Client: A phenylalanine on one of the target's strands lies against aromatic and leucine side chains of my nanobody. The target is intraflagellar transport protein 122 homolog from Ecdysozoa, possibly just one domain.

Target sequence: MNISEGSCVYDLAFKPDGSQLLVAAGTRVLVYDSTEGTLLHSLKGHKDLVYAVAFSHDGEKFASGSADKSVIIWTEEHEGTLKYT

Starting nanobody: QVQLQESGGGLVQAGGSLRLSCAASGQTLNIILMGWFRQAPGKEREFVALIAWSNGRTYYADSVQGRFTISRDNAETTVYLQMNSLKPEDTAVYYCAAYQLSPGNPEILPVYWGQGTQVTVSS

Predicted complex (target, then binder):
């Protein structure tokens, strides 16, 4: 069964140090504490479904890709963002 | 309401192998990630390995990369940790963890923990 056949595709990324989990959920990237499962951030920026998330190797940044044809680079502060198309 | 039951721990000599199992029961729908953490005496619980349920992508701590392999049963909500080339520093209680998506309530991503299984690696 190919999961990509659904109308919505989740993606996940785990921070290299194991402390945080990213979940692509709707138009947002959700950042959770990995131990307690508490929501740390709900990141807005995409205009359509987010279906790809990835941490940089050092865990200081992560990227999200969306059906809106953009990529956002998120910093540790989760506030300063760079958009690419 | 997810219950996790670990098995397969024990005493093994350095260089040996052990296979851990973790079976999830109860309301297992929407589990998105399962795997293993460990805690050695006097240390904080640390990440070991995780597998994503939808696509099978795996994540490993640097300290176990190349020695441990996480896998899942396609038919059941069960994960395995194959531990090869074991070292005394792998001695710890190994905890299974499962992450469950809660549709409509994103403020909490429920995390369930097993009771732990002791792995002791003798030199």

Consultant: That is target Phe14, met by the binder's Phe47, Leu50 and Tyr59, while CDR3 runs along the target from Tyr32 to Leu39. Numbering is sequential along each chain rather than by an antibody scheme. All structures and binding effects here are computed, and none has been tested experimentally. Each trial changes the binder and is compared with the parent, the best design so far.

Client: What do L50F and W53L do in CDR2?

Consultant: They are predicted to strengthen binding, and both carry forward. Phe50 touches target Phe14 as the leucine did, and binder Leu33 now reaches it too. Position 53 has no steady contact before or after. Closer packing around Phe14 may help, but neither change can be credited alone.

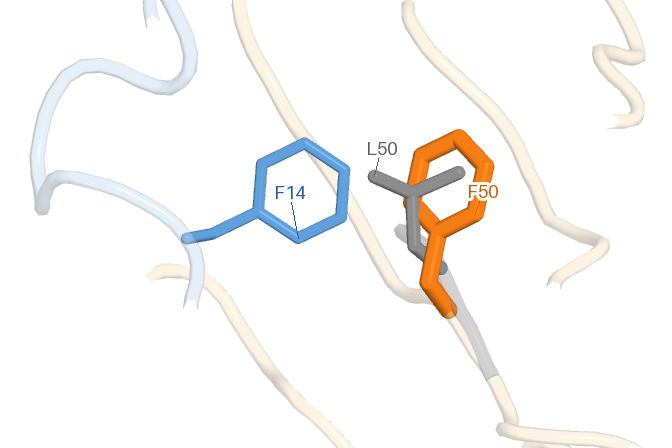
L50F beside target Phe14, with the old side chain gray, the new one orange and target residues blue. Only one of the repeated predictions is pictured each time, with dashes for its possible hydrogen bonds; only those that persist from model to model count as bonds in the text.

Client: What about L33Y in CDR1 with L109F in CDR3?

Consultant: That pair is predicted to impair binding severely. Tyr33 trades the leucine's contacts with target Phe14 and Leu21 for Leu12. Phe109 keeps target Tyr32 and the backbone hydrogen bond to Gly37, and adds Leu21 and Val23. Leaving Phe14 may be costly, though this trial cannot separate the changes.

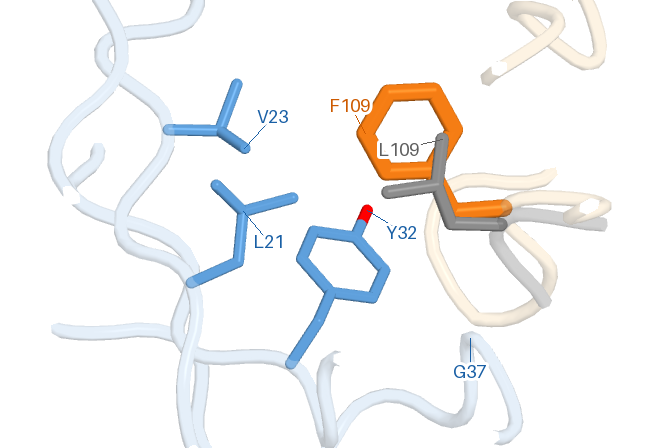
L109F with target Leu21, Val23, Tyr32 and Gly37.

Client: And L33I with P103I?

Consultant: Binding is predicted to weaken. Like the tyrosine, Ile33 meets target Leu12 instead of Phe14 and Leu21. In CDR3, Ile103 only grazes target Ser4, where the proline had no steady contact. Either isoleucine's branching at 33 or the loss of proline's rigidity could be responsible.

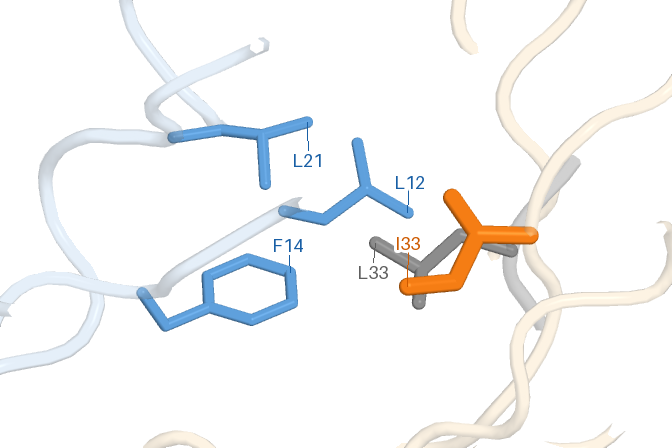
L33I with target Leu12, Phe14 and Leu21.

Client: How does L109F fare alone?

Consultant: It is predicted to leave binding about the same, so the parent stays. The ring adds target Leu21 and Val23 while retaining Tyr32 and Gly37, without evident benefit. That points to Tyr33, alone or in combination, as the earlier pair's problem.

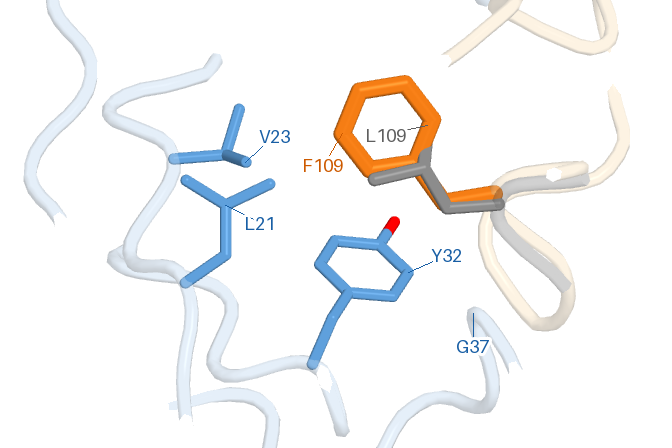
L109F against target Leu21, Val23, Tyr32 and Gly37.

Client: What happens with L33A?

Consultant: This change is predicted to improve binding and joins the parent. Ala33 gives up target Leu21 but keeps Phe14. Binder Ile32 and Ala52 now touch target Leu12, and binder Asn55 hydrogen-bonds to Asp11, although binder Phe47 loses Phe14 and Val111 loses Glu36. I infer that a small side chain lets CDR1 and CDR2 settle closer to that strand.

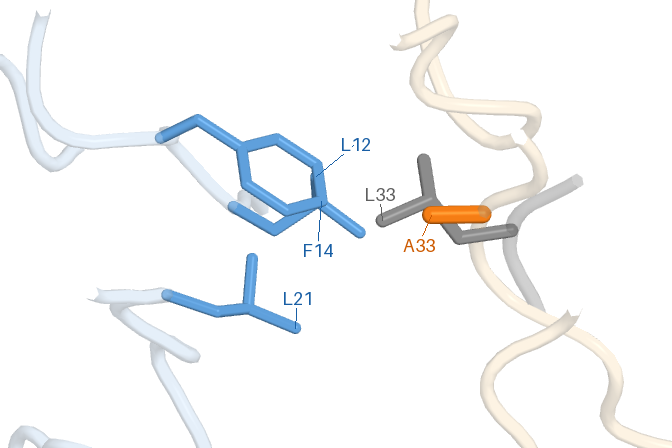
L33A near target Leu12, Phe14 and Leu21.

Client: Suppose F50L restores the leucine, alongside P110K in CDR3?

Consultant: Together they are predicted to strengthen binding, giving a new parent. Leu50 keeps target Phe14 and drops Gly18, while Lys110, like the proline, has no steady contact. Binder Pro106 gains target Ser7, Ala25 and Leu30, as the backbone hydrogen bonds from binder Glu107 to Leu39 and Leu109 to Gly37 disappear. Removing a proline may let CDR3 reseat, but neither change is isolated.

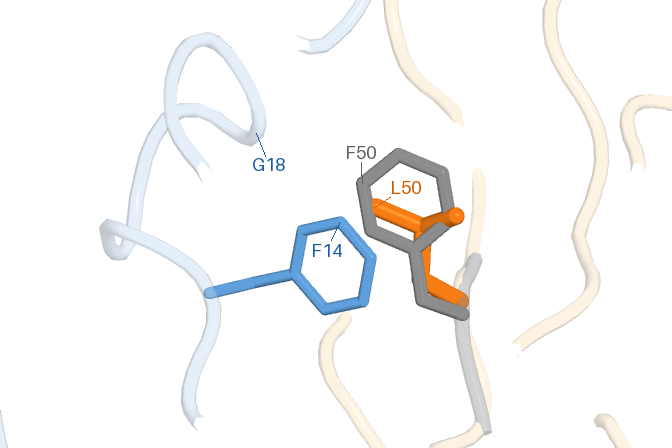
F50L beside target Phe14 and Gly18.

Client: What does N30Y do in CDR1?

Consultant: Predicted binding is essentially unchanged, and the parent stands. Asn30 rests against target Ile3, whereas the tyrosine only brushes Ile3 and Ser4. The ring seems to find no pocket on this terminal loop.

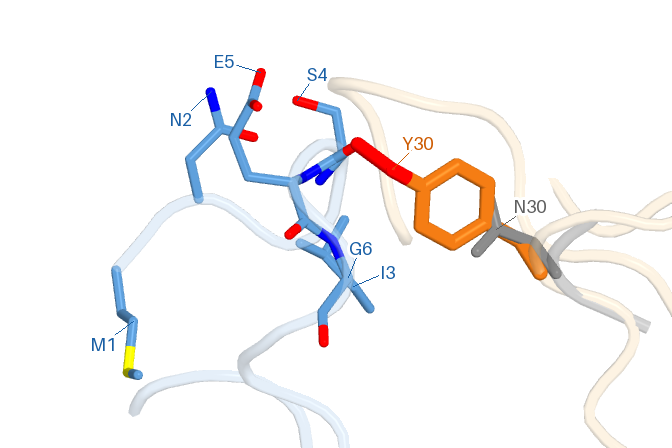
N30Y along the target from Met1 to Gly6.

Client: And L101I in CDR3?

Consultant: It makes no appreciable difference to predicted binding and is set aside. Leu101 contacts target Ile3 and Val9; the isoleucine merely skims Tyr32, and binder Pro106 loses target Ser7. The contacts don't explain why those losses cost so little.

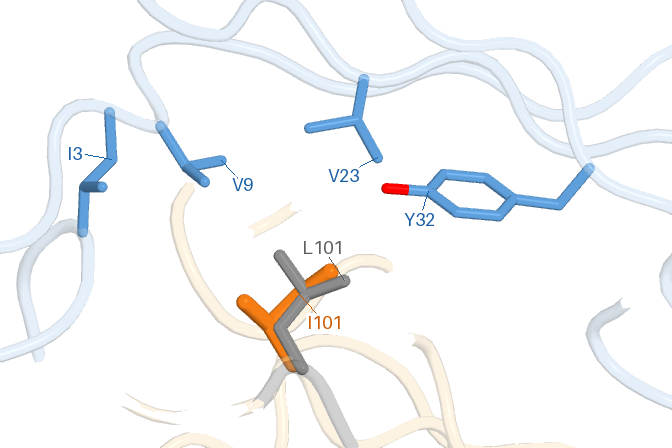
L101I with target Ile3, Val9, Val23 and Tyr32.

Client: What if N30Y and L101I come together?

Consultant: Binding is again predicted to hold level, so neither is kept. Tyr30 grazes target Asn2, Ile3 and Ser4, Ile101 grazes Tyr32, and binder Pro106 again loses Ser7. Loosening both contacts with target Ile3 appears tolerable.

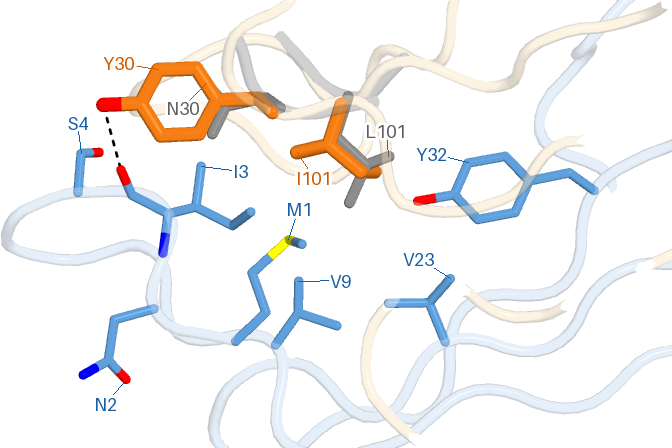
N30Y and L101I with target Met1 to Ser4, Val9, Val23 and Tyr32.

Client: How about P106T with L109F?

Consultant: These CDR3 changes are predicted to weaken binding sharply. Thr106 keeps the backbone hydrogen bond to target Tyr32 but loses the proline's contacts with Ser7, Ala25 and Leu30. Phe109 holds Leu21 and Tyr32 but loses Gly37, and binder Glu107 and Val111 let go of target Leu39 and Thr35. The loop seems to fit less well, and either change could be the cause.

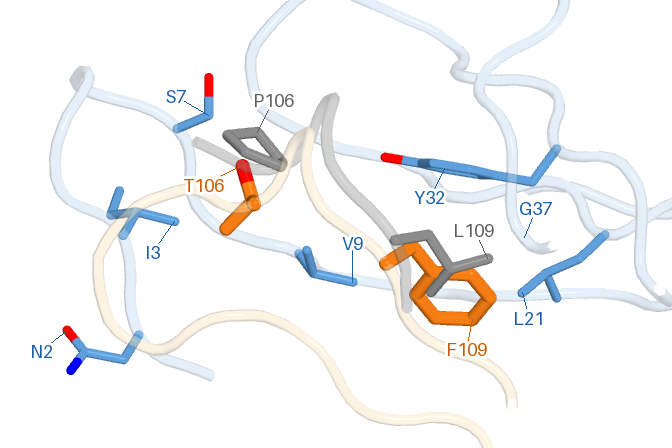
P106T and L109F with target residues including Ser7, Leu21, Tyr32 and Gly37.

Client: What comes of L50Q with Y99F in CDR3?

Consultant: The pair is predicted to be about neutral and isn't retained. Gln50 stays against target Phe14 and adds a hydrogen bond to the Gly18 backbone. Phe99 still touches Phe14 and Ser34 but, lacking the tyrosine's hydroxyl, cannot bond to the Ser34 backbone. The gain and loss may cancel, or both may matter little.

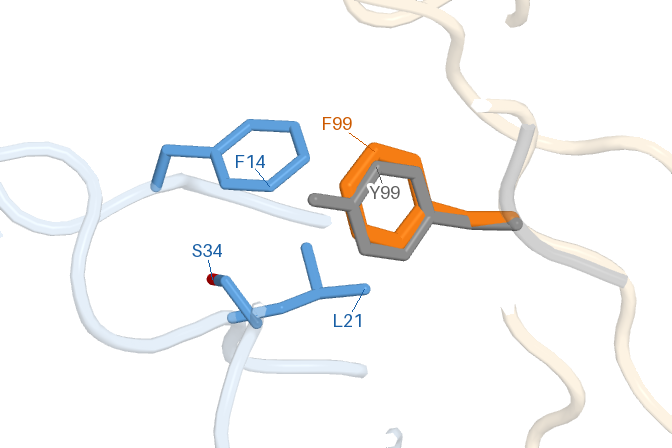
Y99F with target Phe14, Leu21 and Ser34.

Client: And L109F alone on the present parent?

Consultant: Here it is predicted to impair binding greatly. The ring meets target Leu21, Tyr32 and Gly37 just as the leucine does, but binder Glu107 loses target Leu30 and Val111 loses Glu36. Perhaps the reseated CDR3 has no room for bulk that the earlier parent accepted. This change alone could account for the loss seen with P106T.

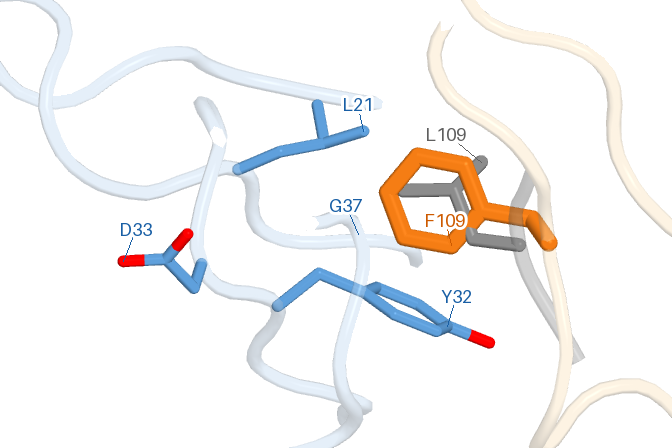
L109F with target Leu21, Tyr32, Asp33 and Gly37.

Client: What do L101K and E107D do in CDR3?

Consultant: They are predicted to weaken binding. Lys101 leaves target Ile3 and Val9 for Ser7 and a hydrogen bond to Tyr32. The shorter Asp107 keeps Leu39, loses Leu30 and bonds to Tyr32 through backbone. Binder Ala33 also loses target Phe14, and Asn55 its bond to Asp11. The new polar contacts apparently don't compensate, though the blame cannot be divided.

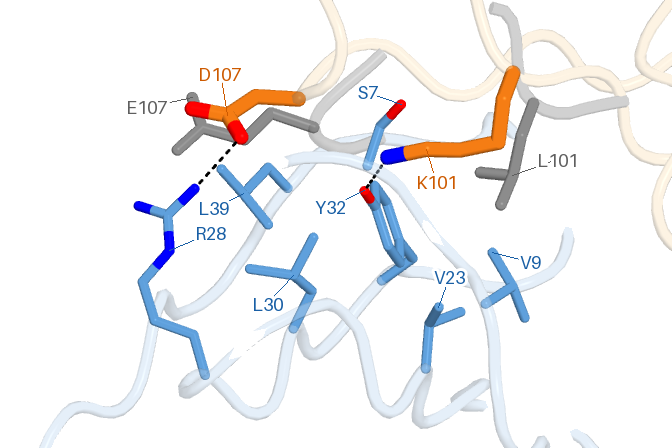
L101K and E107D with target residues including Ser7, Val9, Leu30, Tyr32 and Leu39.

Client: What about R57Q in CDR2?

Consultant: Predicted binding hardly moves, so the arginine stays. Gln57 loses the salt bridge to target Asp11 and the hydrogen bond to the Leu12 backbone, and binder Asn55 releases Asp11 too. Such polar contacts may barely repay the cost of displacing water.

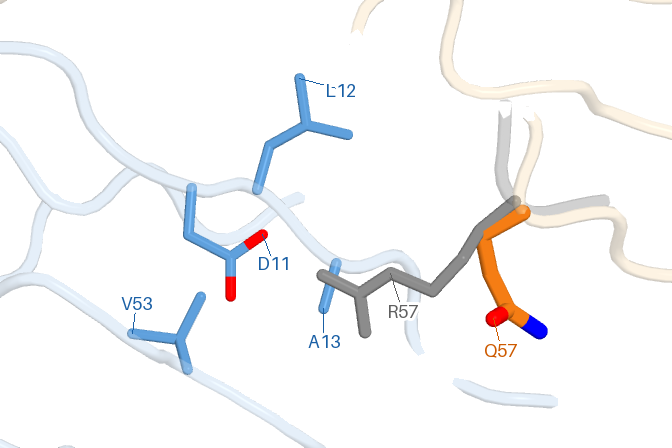
R57Q near target Asp11, Leu12, Ala13 and Val53.

Client: And N30W with L101S?

Consultant: This combination is predicted to impair binding. Trp30 touches target Ile3 as the asparagine did, while Ser101 loses Ile3 and scarcely reaches Val9. Binder Ala33 and Tyr59 lose a contact and a backbone hydrogen bond with target Phe14, respectively. Isoleucine was tolerated at 101, so nonpolar character may matter there, but serine and lysine each came with another change.

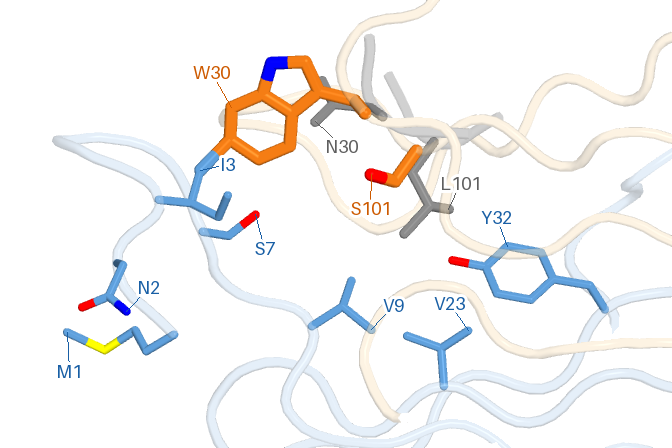
N30W and L101S with target residues including Ile3, Val9 and Tyr32.

Client: How do A52G in CDR2 and Y99K fare?

Consultant: Binding is predicted to weaken substantially. Gly52 lacks the methyl group that rested on target Leu12 and hardly touches it. Lys99 still contacts Phe14 and hydrogen-bonds to Ser34, but has no ring. Binder Arg57 and Trp113 lose their bonds to the backbone of target Leu12 and Thr35. Lost nonpolar packing at either changed position is a plausible cause.

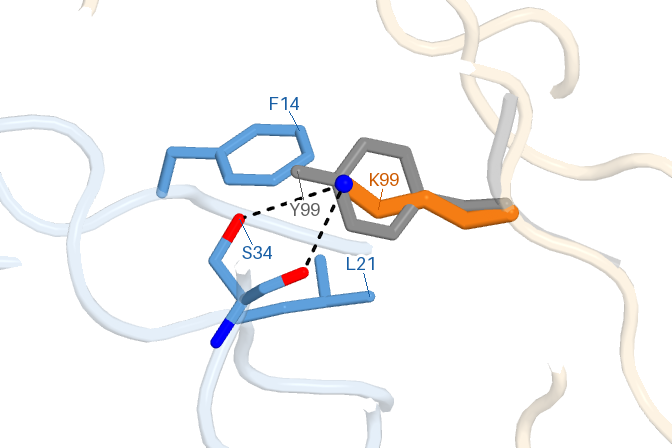
Y99K beside target Phe14, Leu21 and Ser34.

Client: What does V111Y do in CDR3?

Consultant: It is predicted to impair binding heavily. Tyr111 touches target Thr35 and Glu36 as the valine did, but binder Leu109 loses Leu21 and Gly37, and binder Tyr59's backbone partner shifts from target Phe14 to Leu12. The larger side chain probably pushes CDR3 out of place.

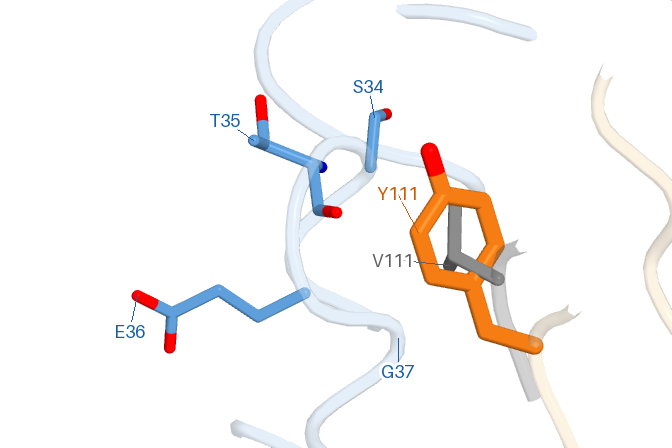
V111Y with target Ser34, Thr35, Glu36 and Gly37.

Client: Which design comes out best overall?

Consultant: The one from the sixth trial, carrying L33A, W53L and P110K, with position 50 back to leucine. It is predicted to bind far more strongly than the start, and its modeled interface is confident.

Final nanobody: QVQLQESGGGLVQAGGSLRLSCAASGQTLNIIAMGWFRQAPGKEREFVALIALSNGRTYYADSVQGRFTISRDNAETTVYLQMNSLKPEDTAVYYCAAYQLSPGNPEILKVYWGQGTQVTVSS

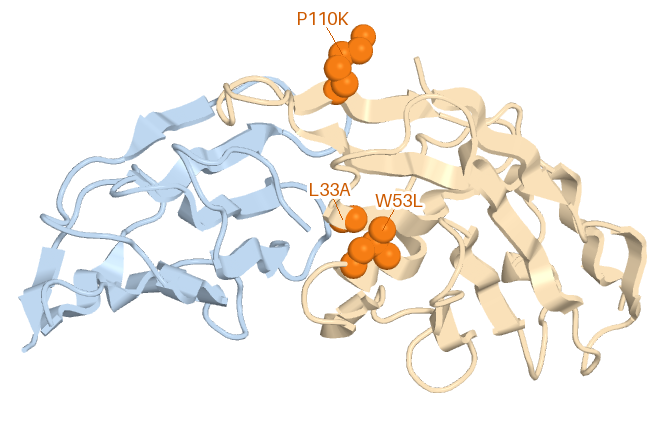
The final complex, with the target pale blue, the binder pale orange and side chains that differ from the start as orange spheres.

Client: So what does this target want from a binder?

Consultant: The predictions favor surrounding target Phe14 with the binder's Ala33, Leu50, Tyr59 and Tyr99, with Ile32 and Ala52 against target Leu12. Small size at 33 is the one benefit shown by a single change. Position 50 accepts several side chains, and 99 seems to suit an aromatic ring.

Along CDR3 they favor compact nonpolar residues: leucine or isoleucine at 101, Leu109 against target Leu21, Tyr32 and Gly37, and Val111 against Thr35 and Glu36. Pro106, beside target Ala25 and Leu30, is worth keeping, though it was never changed alone. Position 30 tolerates tyrosine, and the salt bridge to target Asp11 appears optional.

They argue against aromatic bulk at 109 and 111 in this design and, less certainly, against larger side chains at 33, glycine at 52, lysine at 99 and polar residues at 101.